Target, the putative Se/S carrier protein-like domain-containing protein from Synergistota: MECIATFETTHMALLFERTMRKNGLNVKIVPVPRSLSSSCGLACRYPCEEEERVRSMVQEGQIDVSGYHRL

Starting antibody Fv, numbered sequentially along each chain: VH: QVQLVQSGAEVKKPGASVKVSCKAFGYTFTRYDMHWVRQAPGQGLEWVGWINPRNGRTNYAQKFQGRVTMTRDTSISTAYMELSRLRSDDTAVYYCARENKPRMMFDIWGQGTMVTVSS VL: DIQMTQSPSSVSASVGDRVTIACRASESIFLVLNWYQQRPGKAPQLLIYAASKLQSGVPSRFSGSGSGTDFTLTINSLQPEDFATYYCQQSKSTHVTFGGGTKLEIK

A model of the two together, with the target as the first chain:
């Protein structure tokens, strides 16, 4: 089951990916799905079961996530 | 004033271990990852690894896997790097560097610690 | 690991010259590329982050450009204090890597 984060900038997408990987969570940068709108062309996929951990790391890392979505 | 202050120079024999310290001043130690970077005489910069001082998680360059241990003591805002089974090509200046997480760069560096390994 | 190739390894130039230094990544690092200056006997200091953003306190004669795999540091109107070695560094990966360095010598 996959969840996806969207971002305002490429910088934030890359910061998100790097932060998750530094904390042992393997995530994947992907092109933003057509069903979602985003001001940058990148999104990041992660396991939905990790949602609470992801949000905690986003807050601690000061990452600007524009949206969280289930696929 | 934000700064990182490292322990003094060390002279070691091959096969020994060295432990370099890096004390943080002027910021919340646990909020920033700490990297270690070394520079052999006349050579470039070589990344050794990082530690998350809040939880102790580490990540090491493959070259140092099995020989390096990074630790910290949050009560004194100090990071440590221990390198074991020293050999002459470990002779280098060892730097600690603070990572600015949102900007993904090293914004504060320690003054460096010279470690000399000779027979 | 992402390999960073820096060129030239050294350059000689005069005060007032424009100098460019190149850095190439073995795979796309998007814009997660930093430049450091290291004066003899000193720790490195950050000049540029995110490929093109000037760190606070860095003179405007320094600029960076590029994205993906190819990046450039430019020093406009070289000054005597710019005599140093310059390193690029990717931090896109959790395993950080540096370029081999470019030693800038003043003629």
């Amino acid at each position: 089951m996959e969840c996806i984060a969207t971002f305002e900038t490429t910088h934030m997408a890359l910061l998100f990916e790097r932060t998750m990987r530094k904390n042992g969570l393997n995530v994947k940068i992907v092109p933003v799905p057509r069903s979602l709108s985003s001001s940058c062309g990148l999104a990041c996929r992660y396991p939905c079961e990790e949602e609470e951990r992801v949000r905690s790391m986003v807050q601690e890392g000061q990452i600007d996530v524009s949206g969280y979505h289930r696929l | 004033q934000v700064q990182l202050v490292q322990s003094g120079a060390e002279v070691k024999k091959p096969g020994a271990s060295v432990k370099v310290s890096c004390k943080a001043f002027g910021y919340t130690f646990t909020r920033y990852d700490m990297h270690w970077v070394r520079q052999a005489p006349g050579q470039g910069l070589e990344w050794v690894g990082w530690i998350n001082p809040r939880n102790g998680r580490t990540n090491y360059a493959q070259k140092f896997q099995g020989r390096v241990t990074m630790t910290r003591d949050t009560s004194i805002s100090t990071a440590y790097m221990e390198l074991s089974r020293l050999r002459s090509d470990d002779t280098a200046v060892y730097y600690c560097a603070r990572e600015n997480k949102p900007r993904m760069m090293f914004d504060i560096w320690g003054q460096g610690t010279m470690v000399t390994v000779s027979s | 690991d992402i390999q960073m190739t820096q060129s030239p390894s050294s350059v000689s130039a005069s005060v007032g010259d424009r100098v460019t230094i190149a850095c190439r990544a073995s795979e796309s690092i998007f814009l997660v590329l930093n430049w450091y200056q290291q004066r003899p006997g000193k720790a490195p200091q950050l000049l540029i982050y995110a490929a093109s953003k000037l760190q606070s306190g860095v003179p405007s004669r320094f600029s960076g450009s590029g994205s993906g795999t190819d990046f450039t540091l430019t020093i406009n109107s070289l000054q005597p204090e710019d005599f140093a070695t310059y390193y690029c560094q990717q931090s896109k990966s959790t395993h950080v890597t540096f370029g081999g360095g470019t030693k800038l010598e003043i003629k």

All structures and outcomes described here are model predictions, not experimental results.

The first round combined VH D33T in CDR-H1 with VH R103Y in CDR-H3, and the pair was far inferior to the starting design by the score. VH Asp33 had formed a salt bridge with target Lys22, whereas VH Arg103 had only grazed target His11. The variant could not be placed reliably on the target. Since threonine cannot supply a negative charge, the lost bridge was the likelier cause, although neither change was tested alone. The starting design remained the template.

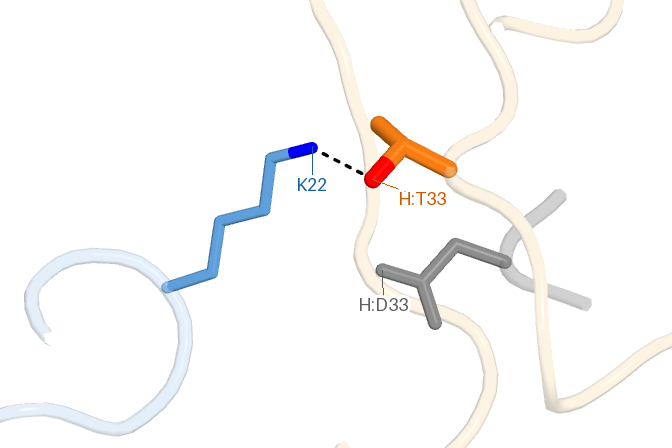
VH D33T beside target Lys22, with the old side chain in gray, the new one in orange and the target in blue. The close-ups each come from a single predicted structure, whose polar contacts are dashed; the text follows the consensus of the predictions, so the two can differ.

Round two made VL K92E in CDR-L3, which the calculation strongly disfavored. VL Lys92 had made only marginal contact with target Leu14, Glu17 and Arg18, yet reversing its charge left no dependable model of the complex. A glutamate here may have been repelled by target Glu17. The lysine was kept.

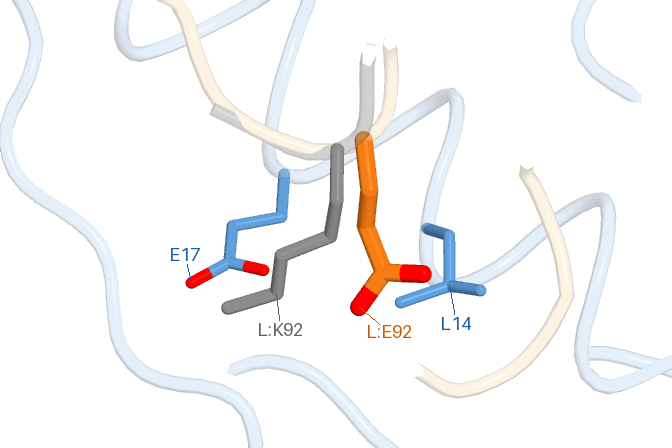
VL K92E with target Leu14 and Glu17.

In round three, VH P102R in CDR-H3 outperformed the template in silico. The proline had used its backbone to hydrogen-bond with target His11. Arginine preserved that bond and added another, to the backbone of target Gln62. The gain plausibly came from a long, hydrogen-bond-donating side chain reaching a target loop while the main chain kept its hold on the helix. VH P102R was carried forward.

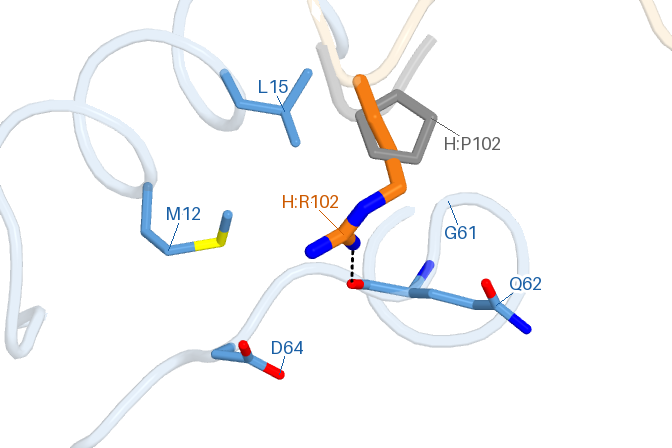
VH P102R among target Met12, Leu15, Gly61, Gln62 and Asp64.

Round four paired VH E99D in CDR-H3 with VL K92R, and predicted affinity was essentially unchanged. Aspartate made the same salt bridges to target Arg18 and Lys22 as glutamate had. In this template VL Lys92 formed a salt bridge with target Glu17; arginine did too, while also coming near the like charge of target Arg21. Retaining both charges apparently mattered more than the exact side chains. Neither change was adopted.

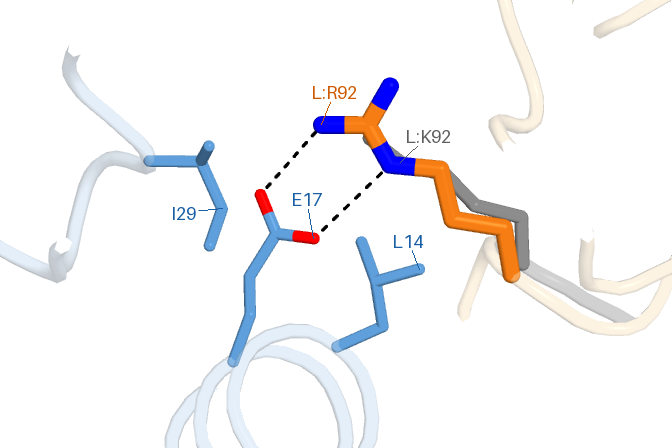
VL K92R with target Leu14, Glu17 and Ile29.

VH K101M in CDR-H3 and VL H95R in CDR-L3 came together in round five and were computed to be favorable. VH Lys101 had merely brushed target Leu15, while methionine lay against target Lys22. An uncharged, flexible side chain probably suited this basic patch better, since it could rest on the lysine's hydrocarbon stem without repulsion. VL position 95 had no persistent target contact as either histidine or arginine, but its contribution could not be separated. Both changes entered the template.

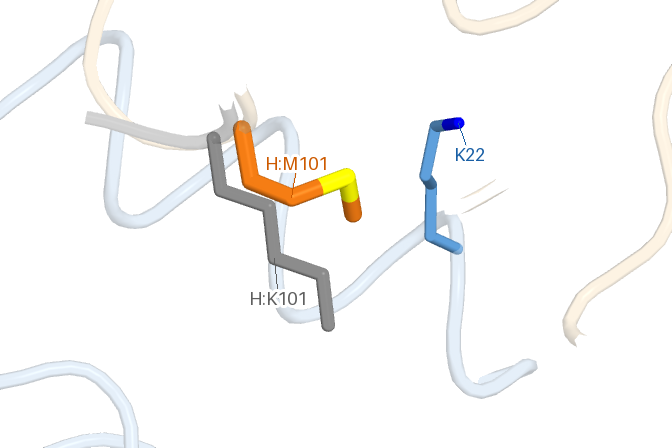
VH K101M next to target Lys22.

Round six tried VL S52N in CDR-L2, which was about level with the template by the score. Neither serine nor asparagine engaged the target consistently, so this exchange of small polar residues presumably had little to act on. Serine stayed.

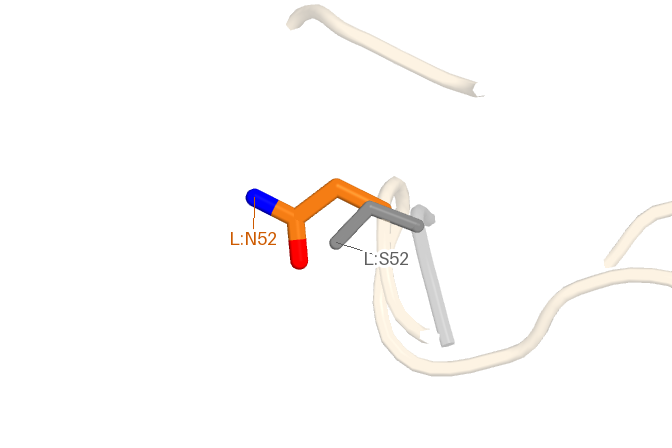
VL S52N, with no target residue near enough to be drawn.

Round seven brought back VH E99D, now with VL S91P in CDR-L3, and the calculation favored the combination. The changed residues kept their contacts: VH Asp99 bridged target Arg18 and Lys22, and the backbone of VL Pro91 hydrogen-bonded to target Arg18 as the serine's had. The differences appeared elsewhere in CDR-H3. VH Met101 traded its contact with target Lys22 for a backbone hydrogen bond to target Arg18, VH Arg102 gained a salt bridge with target Asp64, and VH Met104 settled against target His11. A shorter acid and a more rigid proline may have reseated the loops. Because VH E99D had earlier been part of a neutral pair on a different template, and neither change was isolated, the credit belonged to the combination. Both were carried forward.

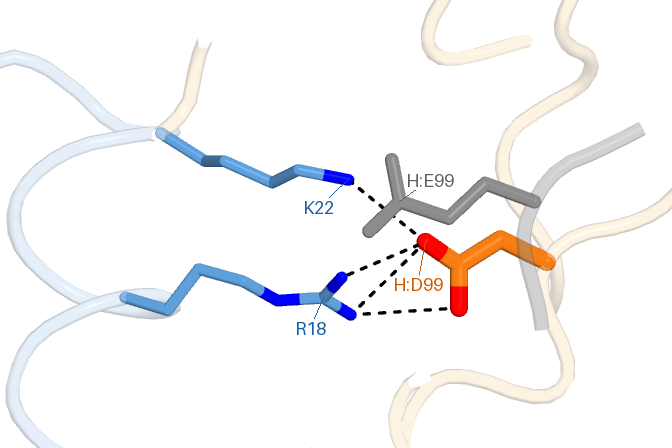
VH E99D with target Arg18 and Lys22.

With VH R57D in CDR-H2 and VH D99Q in round eight, predicted affinity was much lower. VH Arg57 had rested against target Asn23, close to the like charge of target Arg53, so an acid there might have seemed helpful. Glutamine, however, removed the charge with which VH Asp99 had paired with both target Arg18 and Lys22. No reliable binding arrangement emerged, and that missing charge was the leading suspect. The template stood.

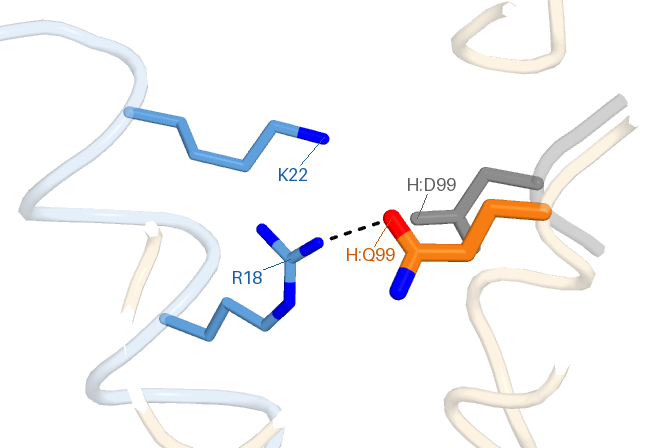
VH D99Q with target Arg18 and Lys22.

Round nine tested VH M101Y alone, and it underperformed in silico. Tyrosine hydrogen-bonded to target Thr19 and pressed against both that residue and target Gly61. In exchange, the backbone hydrogen bond to target Arg18 disappeared, and VH Met104 lost its contact with target His11. The bulky ring seemed to have shifted CDR-H3, costing more than its new contacts returned. Methionine was retained.

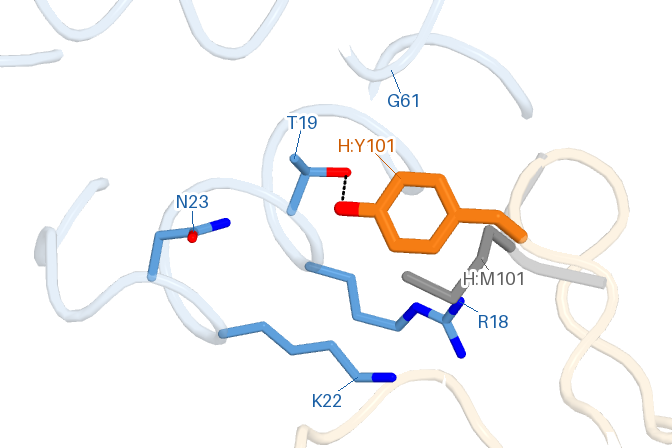
VH M101Y among target Arg18, Thr19, Lys22, Asn23 and Gly61.

In round ten, VH W50Q in CDR-H2 and VH M104I in CDR-H3 were computed to be highly unfavorable. VH Trp50 had lain against target Lys22, and VH Met104 had spread across target His11, Leu14, Leu15 and Arg18. The variant's position on the target was too uncertain to interpret. Glutamine lacks tryptophan's broad aromatic face, and branched isoleucine lacks methionine's reach and flexibility, so either change could have spoiled the fit. Both were dropped.

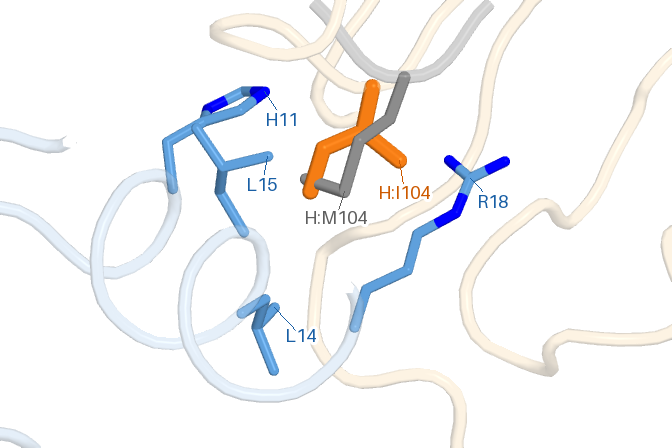
VH M104I with target His11, Leu14, Leu15 and Arg18.

Round eleven joined VH W50Q to VL V32Y in CDR-L1, a pair that was far inferior by the score. VH Gln50 still touched target Lys22. VL Tyr32 kept valine's contact with target Leu14 and added both packing and a hydrogen bond at target His11. VH Asn52, Asn55 and Arg57 also gained hydrogen bonds to target Asn23, the last to its backbone. On the other hand, VL Phe30 lost target Leu42, VL Leu31 lost target Thr10, and VL Lys92 lost its bridge to target Glu17. Tyrosine may have pried VL away, or the missing tryptophan may have been costly in itself. The new polar contacts did not compensate, and the template was kept.

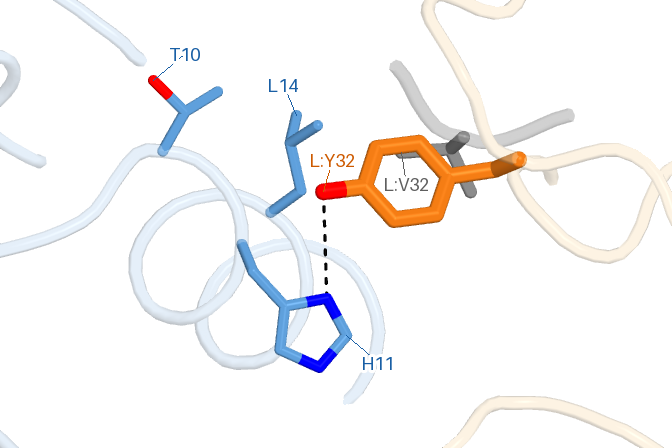
VL V32Y with target Thr10, His11 and Leu14.

VL V32M and VL P91D, in round twelve, were heavily disfavored by the calculation. VL Val32 had sat against target Leu14, and the backbone of VL Pro91 had bonded to target Arg18. An acid near that arginine might have looked attractive, but no trustworthy complex was obtained. Burial of the new charge, loss of proline's rigidity and crowding by methionine were all possible causes. Neither change was retained.

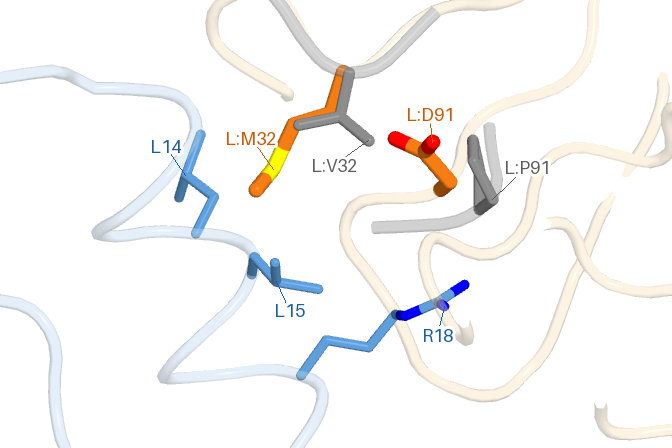
VL V32M and VL P91D overlaid on the template's pose, with target Leu14, Leu15 and Arg18.

Round thirteen made VH W50L and VH R57M, and predicted affinity was lower. Methionine kept the contact with target Asn23 and removed the positive charge near target Arg53, but leucine scarcely reached target Lys22. VL Leu31 also lost target Thr10, and VL Thr94 lost target Arg21. Every variant lacking VH Trp50 had now fallen behind, suggesting that the large ring mattered, though it was never changed alone. The template did not change.

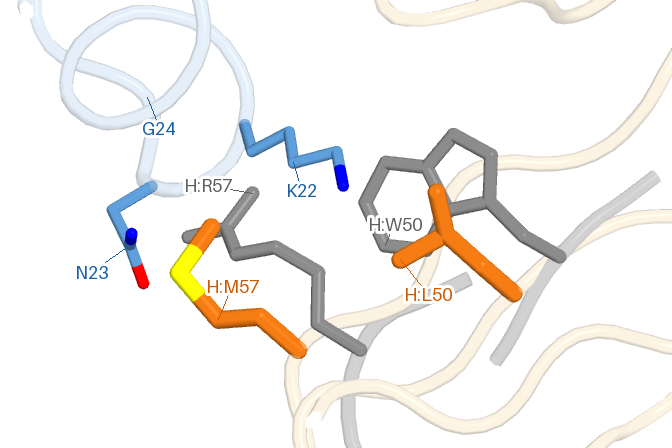
VH R57M and VH W50L with target Lys22, Asn23 and Gly24.

In round fourteen, VH D99L with VL V32I greatly underperformed in silico. Leucine could not reproduce the salt bridges from VH Asp99 to target Arg18 and Lys22, and isoleucine added bulk where VL Val32 had met target Leu14. The model found no convincing placement. As in round eight, loss of the acid was the more plausible cause, although a larger residue at VL position 32 may have contributed. The pair was set aside.

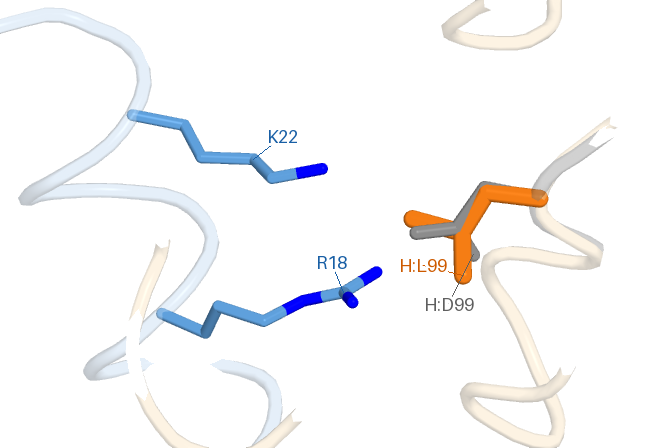
VH D99L overlaid on the template's pose, with target Arg18 and Lys22.

Round fifteen tried VH R54K in CDR-H2, which was computed to be about neutral. Lysine maintained the arginine's salt bridge with target Glu60, suggesting that either positive side chain served. Arginine stayed.

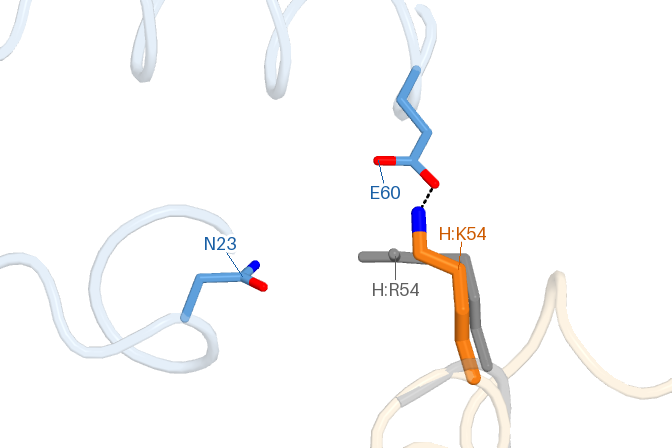
VH R54K with target Asn23 and Glu60.

The best design was the template from round seven, carrying VH E99D, K101M and P102R together with VL S91P and H95R. It was far superior to the starting design by the score, and its interface was predicted with confidence.

Final design: VH: QVQLVQSGAEVKKPGASVKVSCKAFGYTFTRYDMHWVRQAPGQGLEWVGWINPRNGRTNYAQKFQGRVTMTRDTSISTAYMELSRLRSDDTAVYYCARDNMRRMMFDIWGQGTMVTVSS VL: DIQMTQSPSSVSASVGDRVTIACRASESIFLVLNWYQQRPGKAPQLLIYAASKLQSGVPSRFSGSGSGTDFTLTINSLQPEDFATYYCQQPKSTRVTFGGGTKLEIK

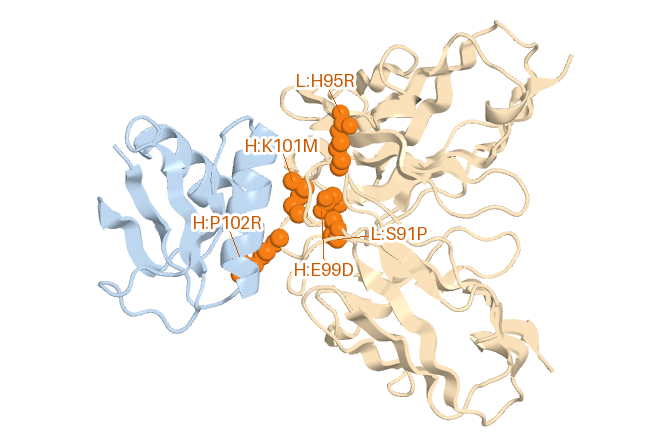
The whole final complex, with the target in pale blue, the binder in pale orange and the side chains that differ from the start as orange spheres.

Overall, the predictions favored a binder that met target Arg18 and Lys22 with acids: aspartate at VH 33, and aspartate or glutamate at VH 99, with VH Asp99 and VL Pro91 the best pairing. Around these they favored nonpolar cover, with VH Trp50 on target Lys22, flexible VH Met104 along target Leu14 and Leu15, and VL Phe30 and compact VL Val32 at target Leu14. Methionine was preferred to tyrosine at VH 101. Positive side chains suited the target's acids, with VH Arg102 at target Asp64, arginine or lysine at VH 54 for target Glu60, and either at VL 92 for target Glu17. The clearest things to avoid were an acid at VL 92 and a bulky ring at VH 101. Paired changes also argued, less directly, against neutralizing VH 33 or 99, replacing VH Trp50 or Met104, enlarging VL Val32 or placing an acid at VL 91. New contacts were favored when they built on the existing fit, and disfavored when they came at its expense.